Mutating a minibinder against a sugar PTS EIIA 2 component

The target was the EIIA 2 component of a phosphoenolpyruvate-dependent sugar PTS family porter from Coriobacteriales.

Target sequence: MVDLVQASHVFLDCPARDVNEALHAIADHAVELGIGTDADAIFKALRSREDMGSTGMTDGYAIPHAMAPEVKETAVIVLKLSGDTAWKTMDEAPVVYAIALLVPAEEGASVHLELLSKIARVLTHANFRTEMENATDAETIAAAINKRLHD

Starting minibinder: MTREEKILKGMTAGMTRKEKIEFYKNIIKTGEKQKKNEKKIKKEDLEYYESFTRQVELSVKLEEEELKK

The predicted pose of the binder on its target:
Amino acid sequence: MVDLVQASHVFLDCPARDVNEALHAIADHAVELGIGTDADAIFKALRSREDMGSTGMTDGYAIPHAMAPEVKETAVIVLKLSGDTAWKTMDEAPVVYAIALLVPAEEGASVHLELLSKIARVLTHANFRTEMENATDAETIAAAINKRLHD
Amino acid sequence: MTREEKILKGMTAGMTRKEKIEFYKNIIKTGEKQKKNEKKIKKEDLEYYESFTRQVELSVKLEEEELKK
């Protein structure tokens, strides 16, 4: 697995009052980073997936994700949320980390599904959660994620 | 629901049945790779992966049965 998370993709201390503000931040950062070309289109793709059922998972993690033609390279963007964010989760724990997956529409559904399956597996592992809880900088967070996406 | 069941439900909420099957099979494939390398994995971590894989294998069987209808 090529490193999908660079330290520059990790945004500590992200203020968001709700899921929509978090998704807007992800979309804006994607354009700032050169991952995407149209923040409104990327937000709408993320929102469309959110409408099918919240991407808030368990233990303080959310996995927003989208395929869109406006995404130009497969990448992960990480937000660490700095305050209370209204984002429904499966265990009612508040979201602390949003790990967002963006895939170009031309890459196809199989690439997207493969990466989602790896992320799902990462979330089940207690050692991953402990490393993320202890991390204080972007490089450490990126490394923790990339180490487990490696295959 | 367990942590694993909640994650699987949340991740697959927007997927078609065929997409769920592919997603689950990708998880199983990763677990098989880890079993082949088990001497590099701590015992506690291996038990975690095996439990998750078992839950996913049941989900594949159920989805494939529904697809036949």
């Amino acid at each position: 697995m090529v490193d999908l998370v660079q330290a520059s993709h990790v945004f500590l201390d992200c203020p968001a009052r709700d899921v929509n503000e978090a998704l807007h931040a992800i979309a804006d950062h994607a354009v700032e980073l050169g991952i995407g070309t149209d923040a409104d289109a990327i937000f709408k793709a993320l929102r469309s997936r959110e409408d099918m059922g919240s991407t808030g998972m368990t233990d303080g993690y959310a996995i927003p994700h989208a395929m869109a033609p406006e995404v130009k390279e497969t990448a992960v963007i990480v937000l660490k949320l700095s305050g209370d964010t209204a984002w429904k989760t499966m265990d009612e724990a508040p979201v602390v980390y949003a790990i967002a997956l963006l895939v170009p529409a031309e890459e196809g559904a199989s690439v997207h599904l493969e990466l989602l399956s790896k992320i799902a597996r990462v979330l089940t592992h207690a050692n991953f959660r402990t490393e993320m809880e202890n991390a204080t900088d972007a490089e450490t967070i990126a490394a923790a994620i990339n180490k487990r996406l490696h295959d | 629901m367990t942590r694993e069941e909640k994650i699987l439900k949340g991740m697959t909420a927007g997927m078609t049945r065929k997409e769920k099957i592919e997603f689950y099979k990708n998880i199983i494939k990763t677990g098989e790779k880890q079993k082949k390398n088990e001497k590099k994995i701590k015992k506690e971590d291996l038990e975690y992966y095996e439990s998750f894989t078992r839950q996913v294998e049941l989900s594949v069987k159920l989805e494939e049965e529904e697809l036949k209808k």

Every structure and every effect on binding described here was computed rather than measured.

1. A13V+F52K was predicted to bind worse than its parent, the starting design. The binder's A13 had only grazed the target, and valine made firmer contact with target R49 and M52. On helix 3, however, F52 had rested against target R121 and T124, whereas lysine found no lasting partner. Trading an aromatic ring for a positive charge beside an arginine probably cost more than the valine gained.

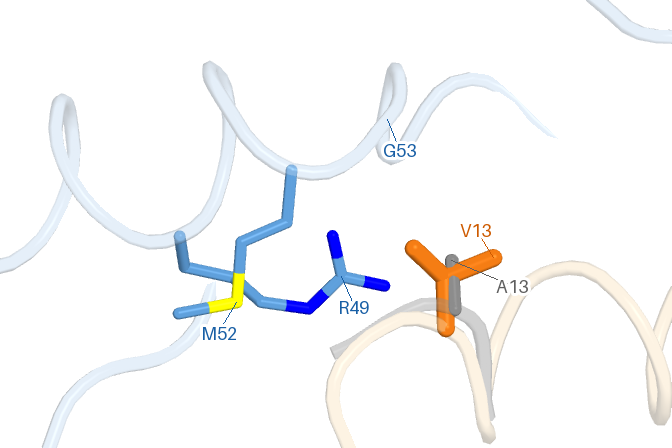
A13V beside target R49, M52 and G53, with the old side chain in gray, the new one in orange and the target's residues in blue. Dashes in these pictures mark polar contacts in a single prediction; the description keeps to bonds found in a majority of the models.

2. The K9I+E22T+F23E+D45Y variant was expected to be far less able to bind. It could not be placed reliably on the target, so only the old contacts offered clues. In the parent, F23 lay against target L116, S117 and A120, while E22 and D45 hydrogen-bonded to target S110 and N127, respectively, and K9 touched target M90. Putting a carboxylate on the largely nonpolar patch under F23 was a plausible cause, though it was not tested alone.

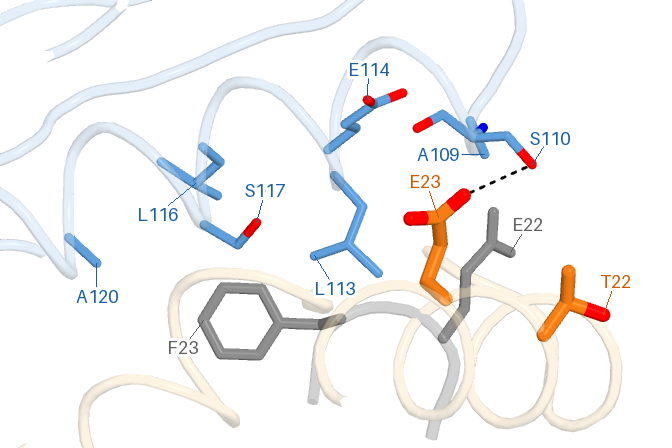
F23E and E22T, with target residues including S110, L113, L116, S117 and A120.

3. This trial examined K6L+G14Y, and predicted binding was diminished. Leucine kept the contacts that K6 had made from helix 1 to target T58 and M90. The tyrosine, in the following loop, reached target R49, M52 and H65, but the binder's M11 lost touch with target I119. Replacing a flexible loop glycine may have disturbed the seating of helix 1, although the loss of the lysine's charge could also have mattered.

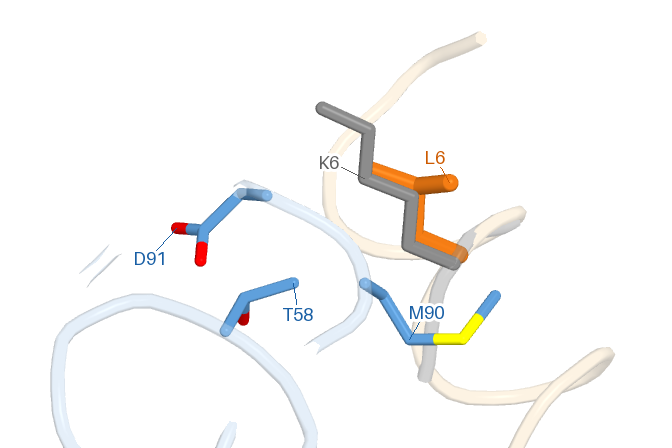
K6L beside target T58, M90 and D91.

4. With N26R+D45S, modelled binding was far worse than the parent's. The arginine looked useful locally: where N26 had simply touched target E114, it formed a salt bridge, and it also hydrogen-bonded to target S110. Serine, though, gave up the loop contacts of D45 with target H125 and N127, and the binder's Q34 lost its hydrogen bond to target R121. These losses may have outweighed the new ion pair.

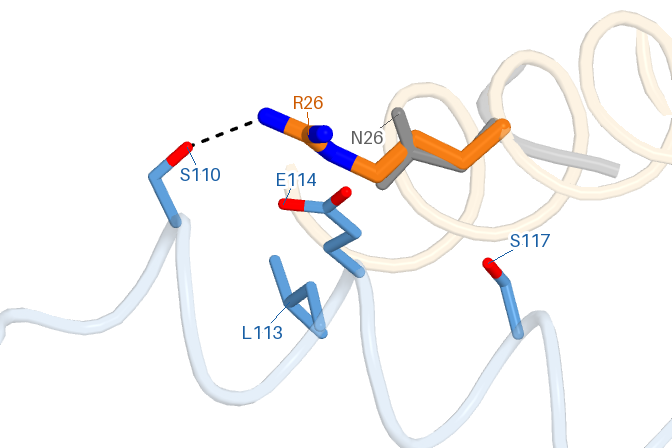
N26R among target S110, L113, E114 and S117.

5. T30M+Q55M was predicted to leave the binder better able to bind, and it became the parent. On helix 2, T30 had leaned only on target R121, while methionine extended across S117, K118 and R121. The binder's F23 also gained a backbone hydrogen bond to target S117. A long, flexible nonpolar side chain suits the aliphatic stems of lysine and arginine. Neither residue at binder position 55 made lasting contact, so T30M seemed the likelier contributor, though the two were not separated.

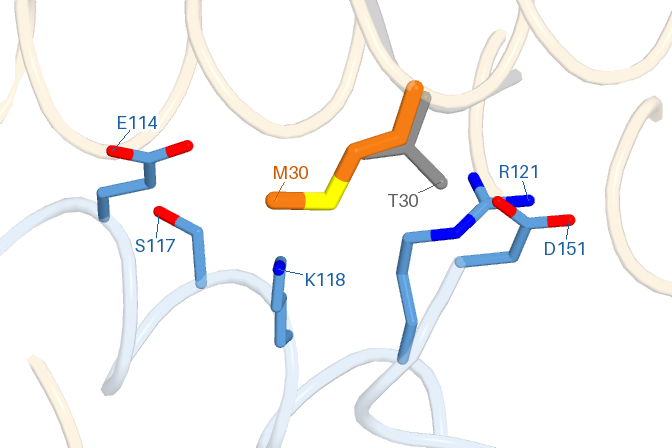
T30M with target E114, S117, K118, R121 and D151.

6. Next came M15L+E19F+E22Y+G31W, which greatly reduced computed binding. No trustworthy arrangement of the complex emerged. The parent's M15, E19 and E22 had all gathered around target L113, and its G31 had sat at the edge of target R121. The large aromatic side chains may have crowded the helix 2 face, but no single mutation could be blamed.

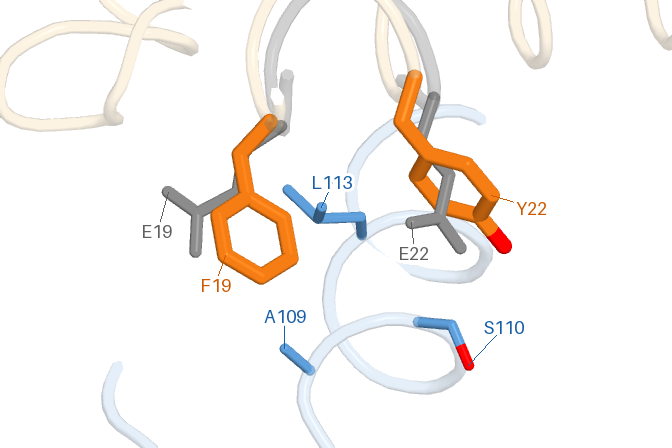
E22Y and E19F near target A109, S110 and L113.

7. K18E+Y24F+E32K+V60K gave better predicted binding than the parent and was carried forward. None of these positions held a contact with the target before or after, yet the interface shifted. The binder's K6 picked up target D91, Y48 reached target R121, and M55 settled against target A120. Meanwhile its R3, E4 and F23 drew away from target D59, T124 and A120, respectively. The effect was presumably indirect, perhaps through the way the helices sat together.

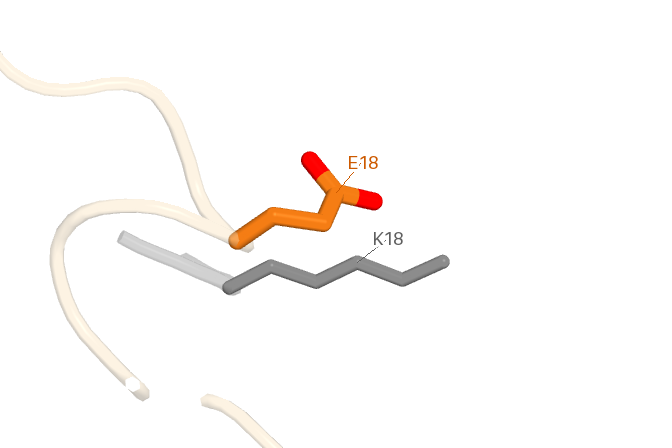
K18E, with no target residue near enough to be drawn.

8. The E47D+S51A variant was expected to bind about as well as the parent and was not kept. Both helix 3 positions lay at the fringe of the interface, where the shorter side chains still brushed the target, D47 at target A126 and A51 at target T124. The contact between the binder's K6 and target D91 disappeared without evident cost.

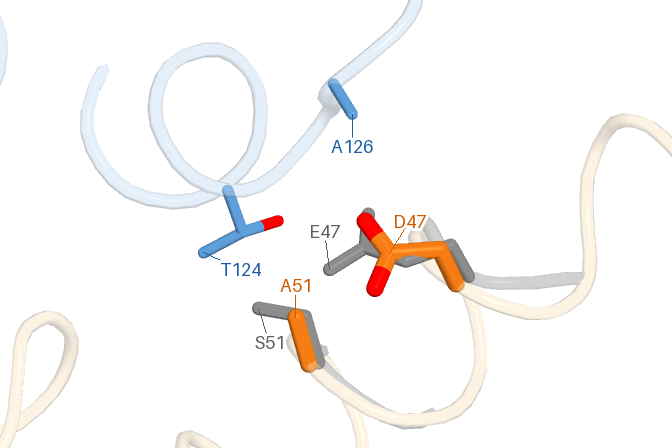
E47D and S51A beside target T124 and A126.

9. This trial tested E22R+E47Y+Y48F+F52L, and modelled binding weakened. Much of the interface survived: R22 still hydrogen-bonded to target S110, F48 stayed against target R121 and H125, and L52 still met target R121. Y47 found no partner. Some packing against target S110 and D91 was lost, but the contacts did not clearly account for the decline.

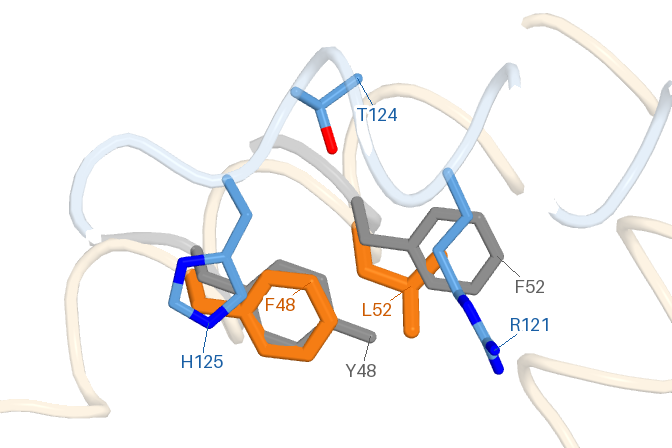
Y48F and F52L with target R121, T124 and H125.

10. A13Y+Y48H was computed to be roughly equivalent to the parent, which stayed in place. The new tyrosine lay against target G53. Histidine kept the contact of Y48 with target H125 but let go of R121, while the binder's F52 gained target T124. Either small gains and losses cancelled, or both positions tolerated these side chains.

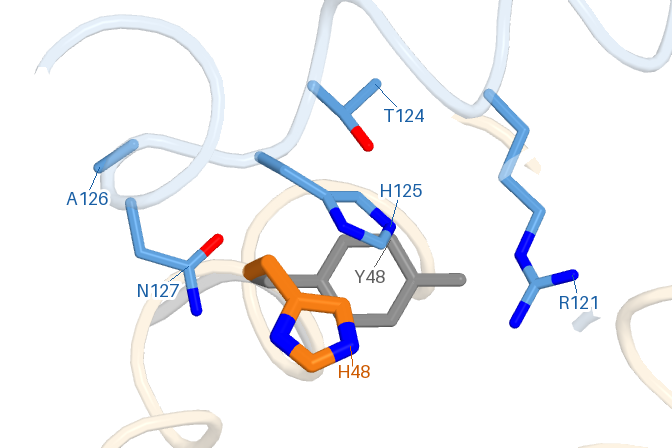
Y48H near target R121, T124, H125, A126 and N127.

11. M30Y+M55Q was predicted to make the binder much less able to bind. Tyrosine kept contact with target K118 and R121 and added a hydrogen bond to E114, but it left S117. Returning binder position 55 to glutamine removed the contacts that methionine had by now established with target A120 and T124. The binder's Y48 also slipped off target R121. Losing the nonpolar packing of one or both methionines was the likely cause.

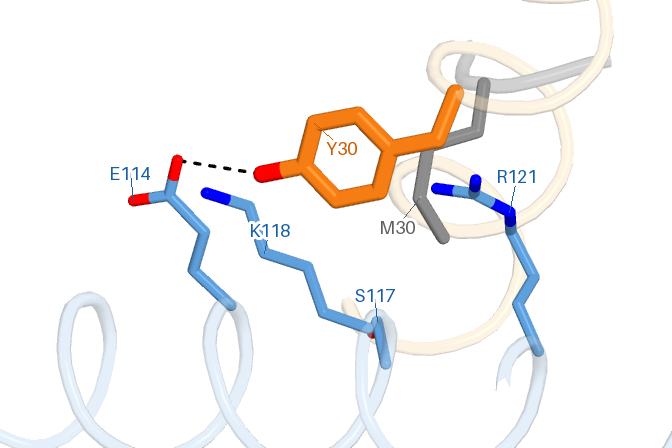
M30Y against target E114, S117, K118 and R121.

12. The mutations here were M11F+I27V+D45M+F52L, and expected binding fell sharply. The variant's position on the target was too uncertain to interpret. In the parent, M11 had reached into a hydrophobic pocket formed by target M57, I63, L116, I119 and A120. A rigid ring may not have fitted where methionine could bend, although shortening I27 beside target S117, or either of the other mutations, could have contributed.

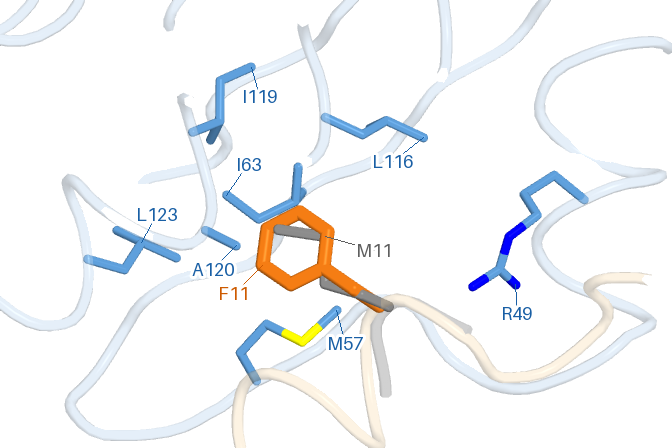
M11F among target R49, M57, I63, L116, I119, A120 and L123.

13. For D45Y+M55K, the prediction was far worse than for the parent. Neither new side chain engaged the target. D45 had only skimmed target H125 and N127 in this parent, but M55 had covered target A120 and T124, a patch with little to offer a charged amine. The binder's Y48 also lost both target R121 and H125, which suggested that helix 3 had loosened its hold.

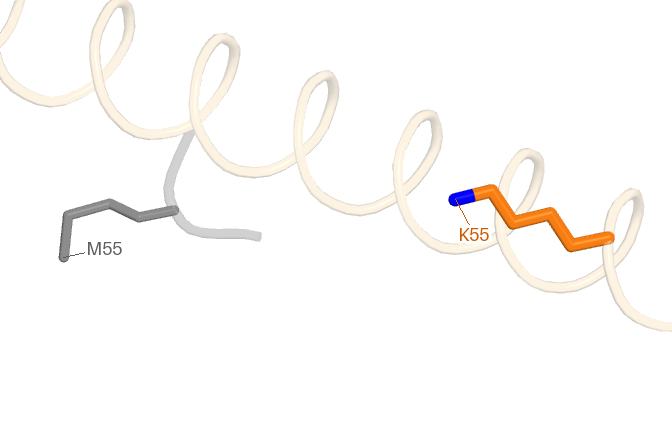
M55K, with the old binder superposed on the new pose and no target residue close enough to show.

14. The F52L+M55A variant was modelled as far less capable of binding. Leucine still touched target R121, as phenylalanine had, but alanine fell short of target A120 and T124. The binder's E4 and I7 gained contact with target T124, evidently without compensating. Glutamine, lysine and alanine had now each lost the same contacts, which pointed to a need for a long nonpolar side chain at position 55, though each had come with another mutation.

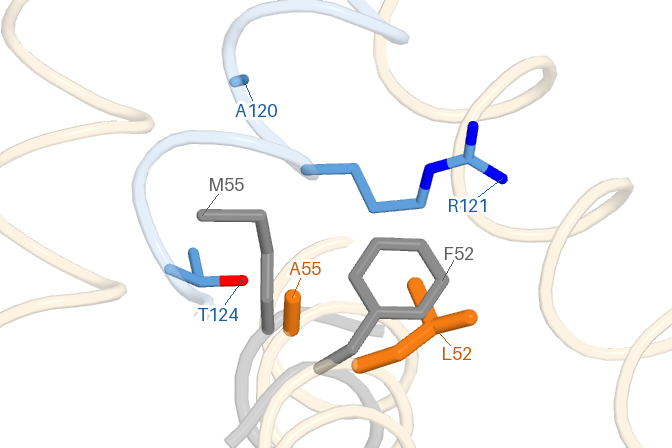
F52L and M55A beside target A120, R121 and T124.

15. This trial introduced K9E+N26L+I27R+F52Y, which severely impaired predicted binding and left no dependable model of the complex. The parent's K9 and N26 had been peripheral, whereas I27 had sat against target S117 and F52 against target R121. Arginine at position 27 would have brought bulk and positive charge toward a target helix already carrying K118 and R121, which was one possible explanation.

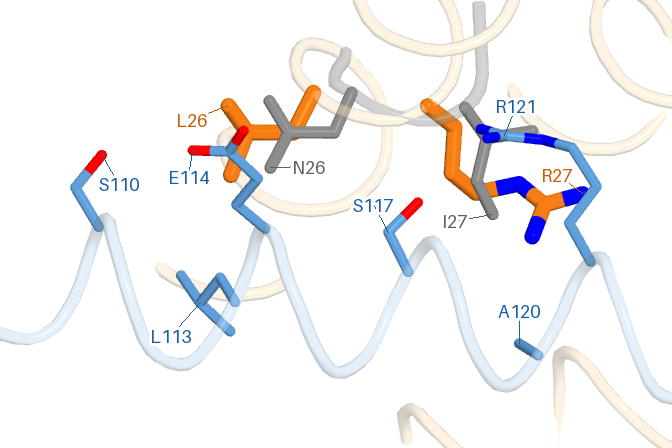
N26L and I27R with target S110, L113, E114, S117, A120 and R121.

16. K6R+A13S came out about level with the parent in computed binding and was not adopted. Arginine, long and positive like lysine, preserved the contacts with target T58, M90 and D91. Serine turned a glancing approach to target R49 into a hydrogen bond. Such bonds at an interface rim often gain little because they replace bonds to water, which may have been the case here.

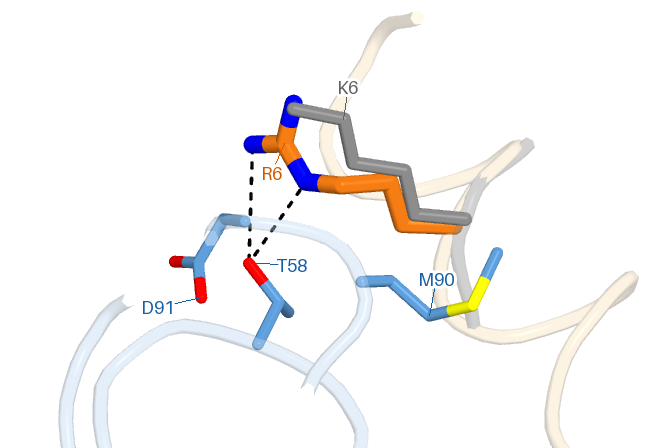
K6R next to target T58, M90 and D91.

17. R17K+E63Y was expected to leave the binder better able to bind, and both mutations were kept. Neither position 17 on helix 2 nor position 63 on helix 3 made sustained contact with the target, before or after. The contacts did not explain the gain, and an effect on the binder's own fold remained a conjecture.

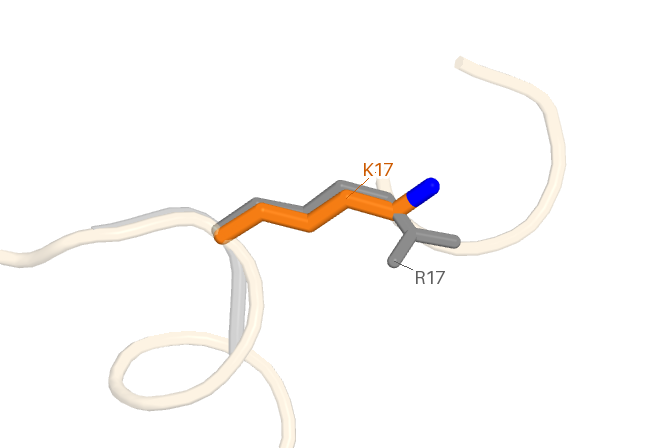
R17K, with no target residue within drawing distance.

The best design came from trial 17 and carried R17K+K18E+Y24F+T30M+E32K+Q55M+V60K+E63Y. It was predicted to bind far better than the starting design, with a confidently modelled interface.

Final sequence: MTREEKILKGMTAGMTKEEKIEFFKNIIKMGKKQKKNEKKIKKEDLEYYESFTRMVELSKKLYEEELKK

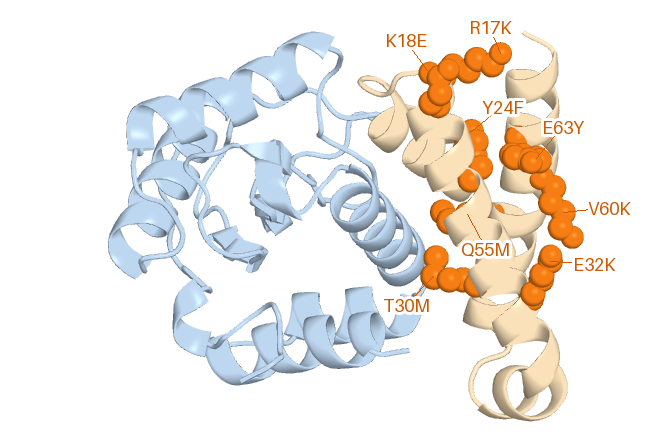
The whole final complex, with the target in pale blue, the binder in pale orange and side chains that differ from the start as orange spheres.

The predictions favored a binder that laid nonpolar side chains along the target helix from L113 to T124. On binder helix 1, I7 met target A120 and L123, and a flexible M11 occupied the pocket by target M57, I63 and I119. On helix 2, F23 and I27 covered the surface around target L116 and S117, while M30 stretched along target K118 and R121. Helix 3 presented the aromatic Y48 and F52 to target R121 and the long M55 to target A120 and T124. Every variant that replaced F52 or M55 was predicted to bind worse, although mutations always came in groups, so individual roles remained inferences.

Around this core, the favored design kept polar side chains: R3 in a salt bridge with target D59, E22 and D45 hydrogen-bonded to target S110 and N127, and a long positive residue at position 6 beside target M90 and D91. Binder positions 13, 47 and 51 accepted some changes, as did 48 with histidine, and mutations away from the interface could also improve the prediction. The changes to avoid appeared to be charges on the nonpolar face at 23, 27, 52 or 55, a short or polar residue at 55, and, less certainly, bulky rings at 11 or along the helix 2 face. Added hydrogen bonds and salt bridges did not rescue predicted binding in variants that gave up established contacts.